# Designing a minibinder against a GlcG/HbpS family protein

The target is a GlcG/HbpS family heme-binding protein from Pseudomonas aeruginosa.

Target sequence: MKSTFARQLNSRRAQAFTLALALSTGASAANDRQPGITSVPRLSAEMAQQAVTAAVLACRKEGWKVTASVVNPDGVLQAALRDDGAGPHTVSFSYRKAYSAASYMVDTLKLDQEVQRTPDIQSLRGADETLILGGGIPIRNGAQLIAAIGVSGTPSATIDDRCAQAGIAAIDSALR

Starting binder: MTLEEKMKEIVKPDSKDPEERKKLLDEIAEQLKEKFEANNKPEKAFETAVKKMREAIEQKDYAKARSNFISALEYVFQ

This is the structural model for those sequences.
């Protein structure tokens, strides 16, 4: 009978201790990094498809036929839409603008300005997969890069960039 | 001067002569018009390209002006 009572008291203290450890472990696990594994938030495929569709439609409304591409944070294509009659080269160019925005984590108009005024980095214009022209924009959740969009096919990089912004605006409520 | 050389001159940050910059831009616009016509591109697309280049230069945003120039050339050969 003493052993049964002692087990009962130890069980209640063990339950309280286990609960406190679980809460502490949970809080620590939320703040810790696993040394062999990393996680990268990514835009969903559905939102990527909606972004390229909205960018294409924004340009179409102004009378321009474009391709829009969304890449993930690693620069891998996630969605693309080529409008009927957009030039074939716009597929590659929209992808390369998106890639550049993801890789450098900056609007390609801003990156173009920086490269233009910094002679030592002019070689970036010739790097594979890049295209440092307006129309590429990072897609972020707060400070976190989760994708990038690229647009090509208008006679103006400023218009390409505006269509890319419209693509991002169309999914903005999903990123709050 | 080639189109590329004219654009490099226009976007130099230390231009002290606004009239020379305007003249170079007018020359670029004439050469682009010839290219748009030769490639059967719409006059509205040409007008849009030149307008956006002029706006960027008026804002002294030379990276934007250069990007607009390159996009106009890409459009011509599309």
């Amino acid at each position: 009978m003493k052993s049964t009572f002692a087990r009962q008291l130890n069980s209640r203290r063990a339950q309280a201790f286990t609960l406190a450890l679980a809460l502490s472990t949970g809080a620590s696990a939320a703040n810790d990094r696993q040394p062999g594994i990393t996680s990268v938030p990514r835009l969903s495929a559905e939102m990527a498809q909606q972004a390229v569709t909205a960018a294409v439609l924004a340009c179409r409304k102004e009378g321009w036929k474009v391709t829009a591409s969304v890449v993930n944070p690693d620069g891998v294509l996630q969605a693309a839409l080529r409008d009927d009659g957009a030039g074939p080269h716009t597929v590659s160019f929209s992808y390369r603008k998106a890639y550049s925005a993801a890789s450098y984590m900056v609007d390609t108009l801003k990156l173009d300005q920086e490269v233009q005024r910094t002679p030592d980095i002019q070689s970036l214009r010739g790097a594979d997969e890049t295209l440092i022209l307006g129309g590429g924009i990072p897609i972020r959740n707060g400070a976190q890069l989760i994708a990038a969009i690229g647009v090509s096919g208008t006679p103006s990089a400023t218009i390409d960039d505006r269509c890319a912004q419209a693509g991002i605006a169309a999914i903005d409520s999903a990123l709050r | 001067m080639t189109l590329e050389e004219k654009m490099k001159e226009i976007v130099k940050p230390d231009s002290k002569d606004p009239e020379e910059r305007k003249k170079l831009l007018d020359e670029i616009a004439e050469q682009l018009k010839e290219k748009f016509e030769a490639n059967n591109k719409p006059e509205k697309a040409f007008e849009t390209a030149v307008k956006k280049m002029r706006e960027a230069i008026e804002q002294k945003d030379y990276a934007k002006a250069r990007s607009n120039f390159i996009s106009a050339l890409e459009y011509v050969f599309q």

Every structure here, and the effect of every sequence change, is inferred from computer prediction rather than measured.

## The binder's helix 4

In the binder's helix 4, S67 hydrogen-bonds to target D112 and E74 rests against target F93. If a design differs from the start only by S67G and E74A, how does its predicted affinity compare?

Result: It is far lower, and no reliable bound structure emerges. Both changes trim away contacting atoms, and glycine can destabilize a helix, so either could be responsible. The starting design remains the running best.

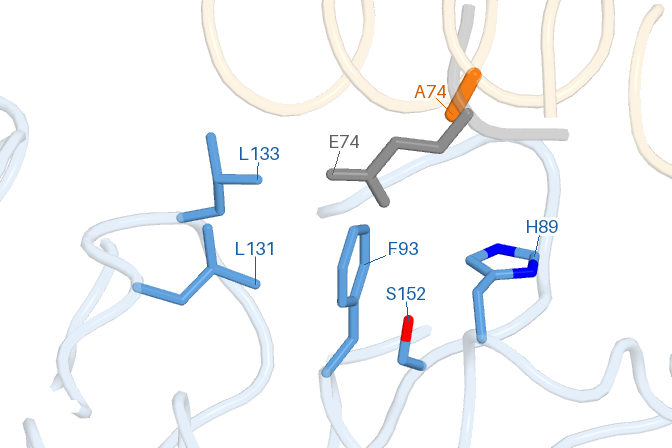
E74A near target H89, F93 and L133, overlaid on the earlier pose, with the old side chain gray, the new one orange and target residues blue. The close-ups each come from a single predicted structure, whose polar contacts are dashed; some don't hold up in repeat predictions, and the text doesn't count them.

Binder S71 lies against target S156 and A157, hydrogen-bonding to the A157 backbone. What does S71K do to the modelled interaction?

Result: It loosens it greatly, leaving no dependable pose. Serine sits close to the target's main chain, where a long lysine probably cannot fit.

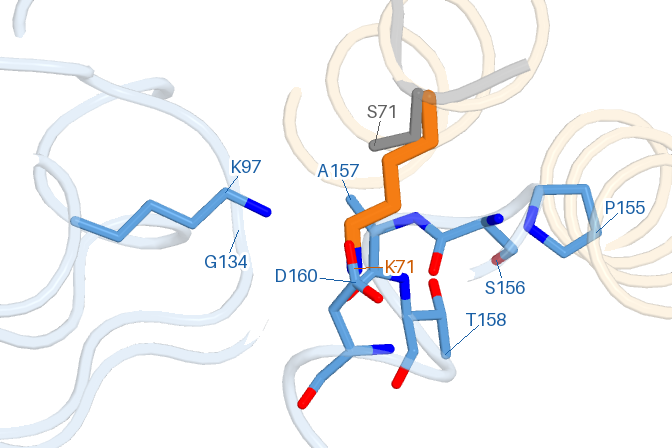
S71K overlaid on the earlier pose, near target S156, A157 and D160.

Binder N68 hydrogen-bonds to target S156 and T158, and to the backbone of A157 and T158. Is N68S a good or bad idea for predicted binding?

Result: Bad; predicted binding drops steeply and the binder's placement becomes uncertain. Serine is probably too short to sustain this network.

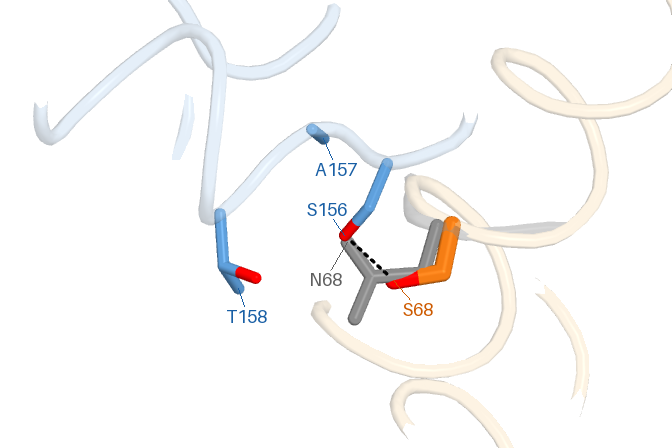
N68S beside target S156, A157 and T158.

Binder K64 leans on target L109, a helical turn from N68 and its hydrogen bonds. Suppose K64R and N68D are present: is the binder expected to be poorer?

Result: No, far better, and this design becomes the running best. R64 keeps L109 and also reaches target T158, adding a hydrogen bond. D68 retains the asparagine's partners. Target A157 and T158 begin a helix, where exposed backbone NH groups often welcome a carboxylate. Either change, or both, could explain the gain.

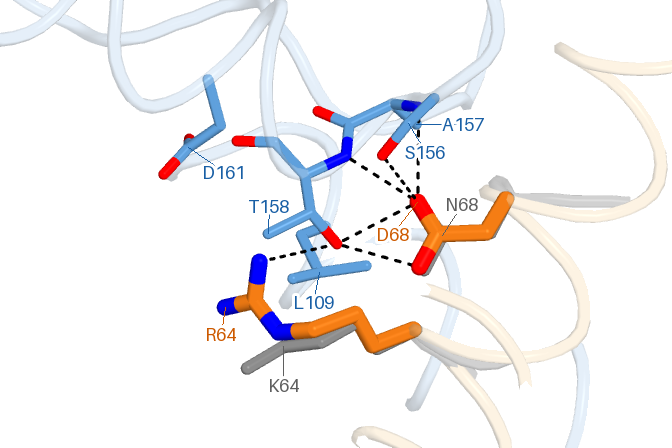
K64R and N68D with target L109, S156, A157 and T158.

Binder D68 now holds the hydrogen bonds to target S156 through T158, while binder A72 grazes target P155. Do D68N and A72M raise, lower or preserve computed binding?

Result: They lower it sharply. N68 keeps the same partners and M72 still only brushes P155. Elsewhere, binder R64 loses its packing against T158, and binder E74 gains a hydrogen bond to target H89. Losing the charge at 68 may hurt, but the methionine's effect cannot be separated from it.

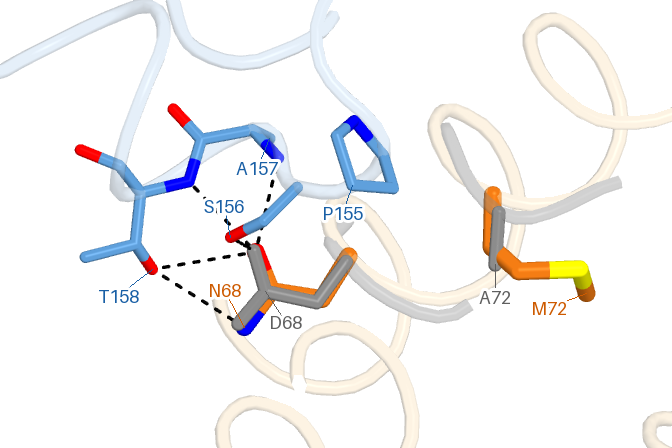
D68N and A72M beside target P155 through T158.

Binder E74 sits against target F93. In deciding what to keep, should we expect an E74R design to bind worse than the running best?

Result: Yes, much worse, with no convincing complex predicted. The surface around F93 may accommodate a long, positive side chain poorly.

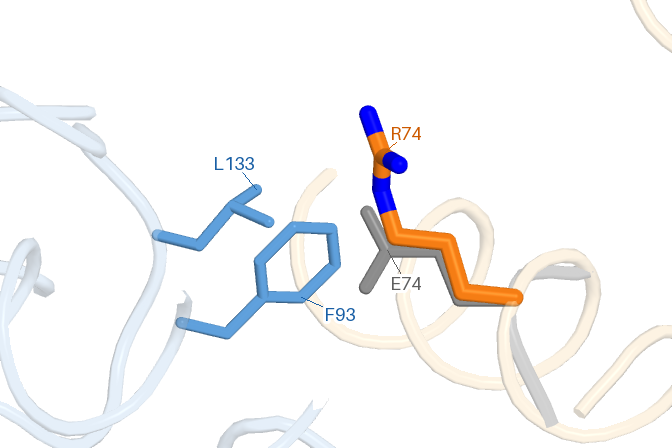
E74R near target F93 and L133.

## The flanks of the site and helix 3

Binder R66 forms a salt bridge with target D112 and lies against the like-charged R125. Binder Y75 covers target T154 and P155. Imagine a version with R66D and Y75S: how does its expected affinity compare?

Result: It is far lower, and the binding mode is unresolved. Aspartate would face the negative D112, while serine gives up the ring's packing surface. Both are plausible causes.

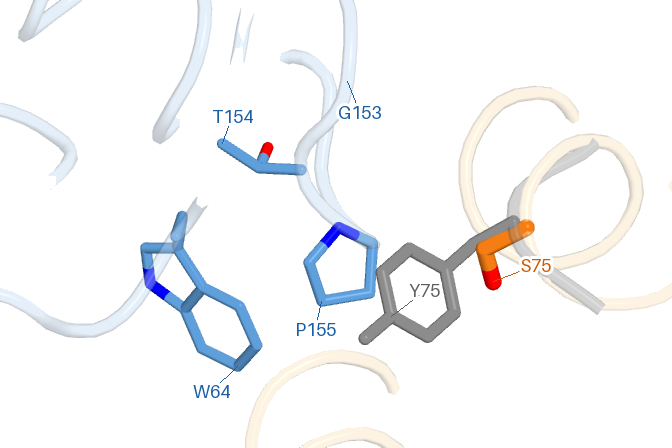
Y75S overlaid on the earlier pose, near target W64, T154 and P155.

A49, in the binder's helix 3, only skims target P155, and the binder's terminal Q78 touches target H89. What do A49L and Q78F do to the predicted interaction?

Result: They loosen it severely, and no trustworthy pose remains. A light contact need not mean spare room: leucine may crowd P155, though the phenylalanine could also be at fault.

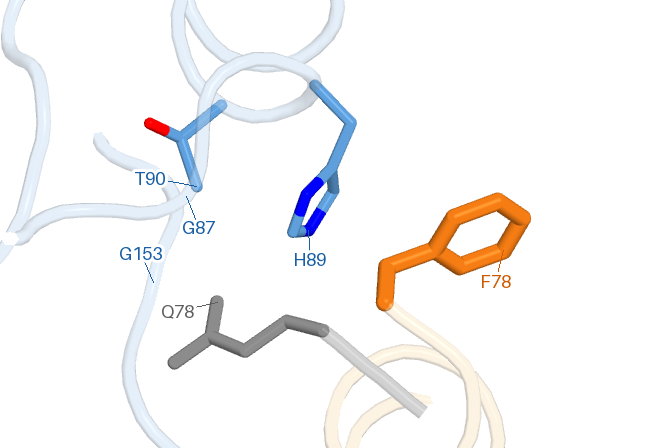
Q78F near target G87, H89 and T90.

Binder A45, in helix 3, packs against target W64, and binder Y62, in helix 4, just reaches target Q116. Are A45F and Y62F a good idea for modelled binding?

Result: No; modelled binding falls heavily, with no clear docking position. A ring replacing alanine may collide with W64, but the loss of tyrosine's hydroxyl is not tested separately.

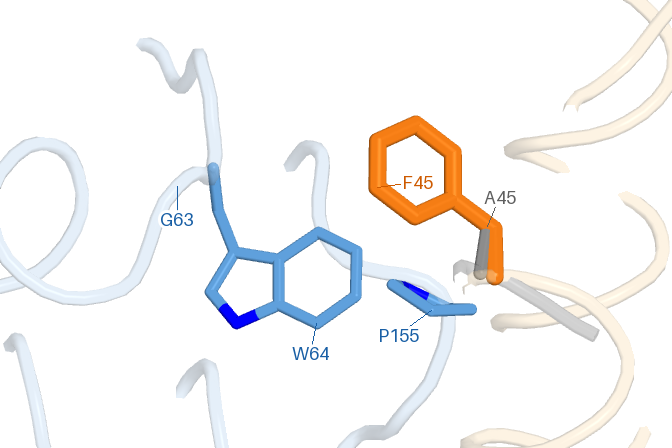
A45F near target G63, W64 and P155.

Binder K52, in helix 3, touches target S156 and I159 and sits near the positive R162. Binder E74 still rests on target F93. With K52E and E74F present, would the binder be predicted to become poorer?

Result: No, better, and both changes join the running best. E52 keeps the old packing, adds target T158 and removes the like-charge pairing with R162. F74 spans target F93 and L133, a hydrophobic patch that should suit an aromatic ring. Binder Y75 also gains contact with target W64. The credit cannot be divided between the changes.

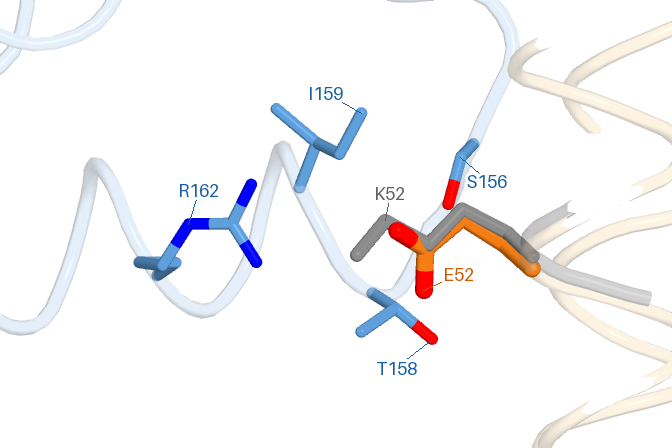
K52E beside target S156, T158, I159 and R162.

Binder E52 now lies along target S156, T158 and I159, and binder S71 still hydrogen-bonds to the target's A157 backbone. Do E52R and S71E raise, lower or preserve predicted binding?

Result: They lower it drastically, and the complex cannot be placed with confidence. Arginine returns a positive charge to the vicinity of target R162, and glutamate may be too large for serine's niche.

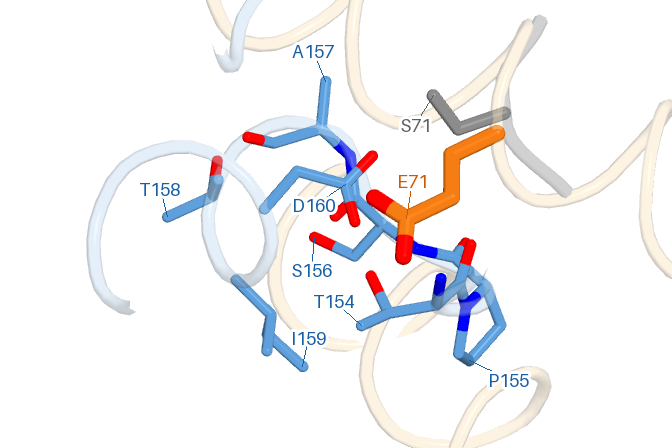
S71E overlaid on the earlier pose, near target S156, A157 and D160.

Binder K44, in helix 3, contacts target W64. The binder's R64 packs against target L109 and T158, hydrogen-bonding to the latter. Should a design with K44E and R64E be expected to bind worse than the running best?

Result: Yes, far worse, without a credible pose. Glutamate probably cannot reproduce arginine's reach or hydrogen-bond donation, though the charge reversal at 44 may also matter.

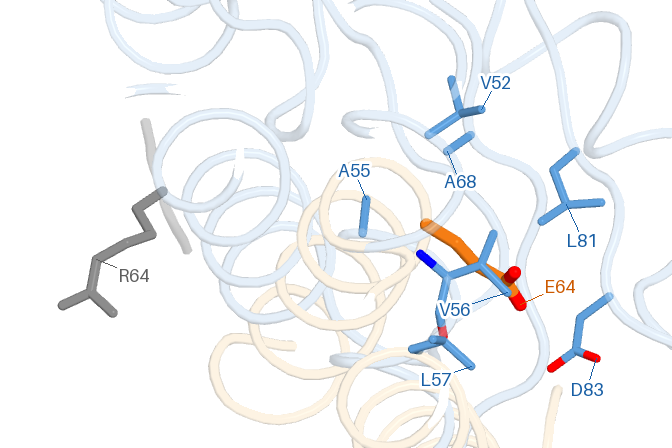
R64E overlaid on the earlier pose, with target V52, A55, V56 and L57 among the residues drawn.

Return to binder E52, against target S156, T158 and I159, and binder S71, against target S156 and A157. How would predicted affinity compare with E52R and S71N in place?

Result: It is far lower, and the binder finds no well-defined position. Even asparagine may be too big at 71, consistent with the lysine and glutamate designs. However, E52R accompanies both S71E and S71N and could explain those losses itself.

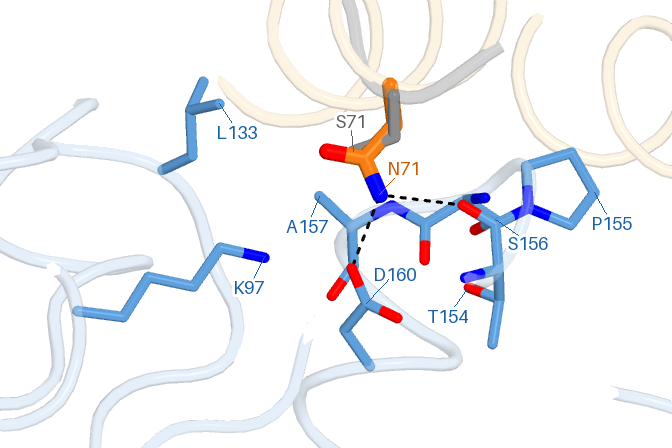
S71N near target P155, S156, A157 and D160.

## The target helix carrying D112 and Q116

Binder A63, near the start of helix 4, touches target Q113. What does A63V do to the computed interaction?

Result: It tightens it, and this design becomes the running best. V63 packs against target D112, Q113 and Q116, so the modest extra bulk probably fills available space. Binder R66 gains a hydrogen bond to Q116, while binder S67 loses its bond to D112, which thus seems dispensable.

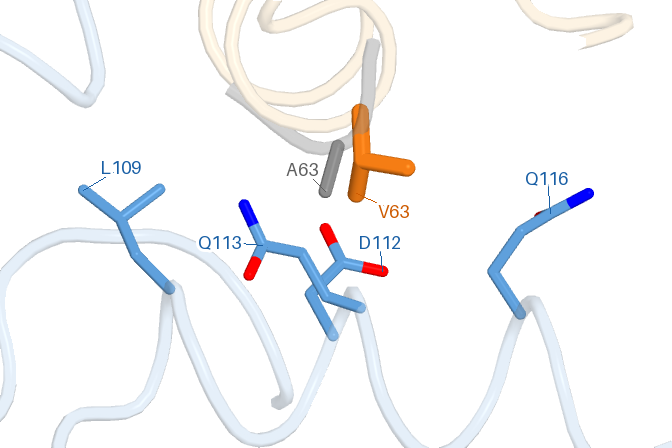
A63V with target L109, D112, Q113 and Q116.

Binder R66 now has its salt bridge to target D112 and a hydrogen bond to Q116, with target R125 nearby. Is R66K a good or bad idea for predicted binding?

Result: Bad; predicted binding drops. K66 keeps the same polar partners, so the contacts do not explain the loss. Arginine's broad, flat end may simply engage them better.

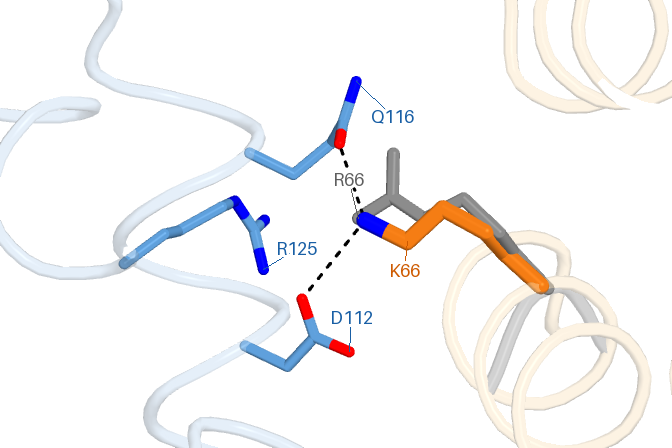
R66K with target D112, Q116 and R125.

Next to binder R66, with its links to target D112 and Q116, binder S67 hydrogen-bonds to the backbone of target G134. Suppose R66K and S67N come together: is the binder expected to be poorer?

Result: No, about as good as before, and the running best is unchanged. K66 again keeps its partners. N67 retains the G134 bond, hydrogen-bonds to D112 and packs against target L109 and L133. Since R66K alone is unfavorable, these added contacts appear to compensate for it.

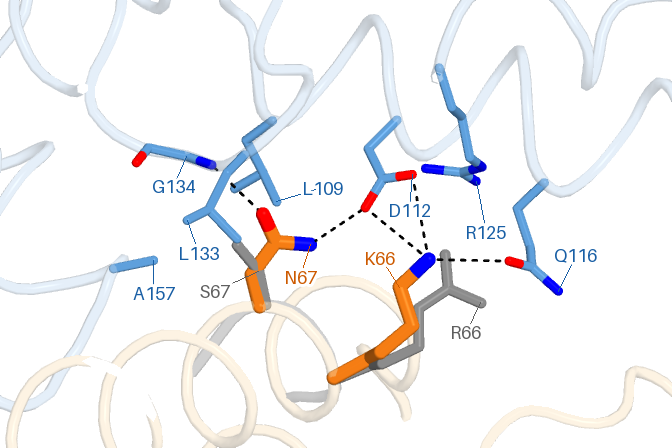
R66K and S67N with target L109, D112, Q116, L133 and G134.

## Helix 3 beside the target's P155 loop

Binder A49 lightly touches target P155, and binder E52 packs along target S156, T158 and I159. Do A49H and E52D raise, lower or preserve modelled binding?

Result: They lower it greatly, leaving the pose in doubt. Histidine may crowd P155, as leucine may have, or the shorter aspartate may lose glutamate's packing.

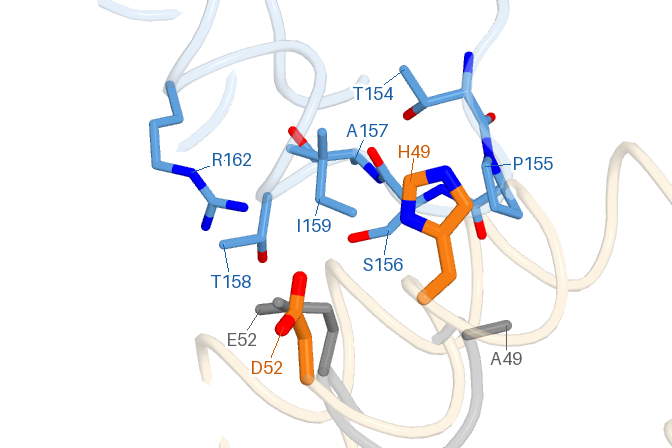
A49H and E52D overlaid on the earlier pose, near target P155, S156, I159 and R162.

## What this target wants from a binder

The best design overall carries K52E, A63V, K64R, N68D and E74F. It is predicted to bind far better than the start, with a confidently modelled interface.

Final binder: MTLEEKMKEIVKPDSKDPEERKKLLDEIAEQLKEKFEANNKPEKAFETAVKEMREAIEQKDYVRARSDFISALFYVFQ

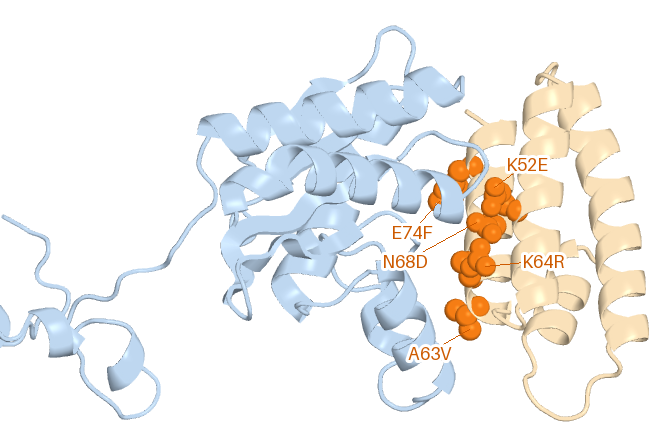
The whole final complex, with the target pale blue, the binder pale orange and side chains that differ from the start as orange spheres.

The predictions favor a helix 4 anchored on the target's P155 to T158 stretch. Binder position 68 needs enough reach to hydrogen-bond there, with aspartate in the best design, and position 71 appears to need a small residue such as serine. Serine at 68 and lysine at 71 are each strongly disfavored.

Near the start of that helix, the predictions favor valine at 63 for packing and arginine at 66 against target D112 and Q116. Lysine at 66 keeps pace when paired with asparagine at 67. Arginine at 64 reaches target L109 and T158, though its benefit is seen only together with D68.

At the other end, the favored design places F74 over target F93 and L133, and Y75 over target W64, T154 and P155. Arginine at 74 is best avoided. On helix 3, it has glutamate at 52, near target R162, and alanines at 45 and 49. Bulk at 45 or 49, arginine at 52 and acidic residues at 64 or 66 all accompany large predicted losses, but each comes with a second change, so those cautions are less certain.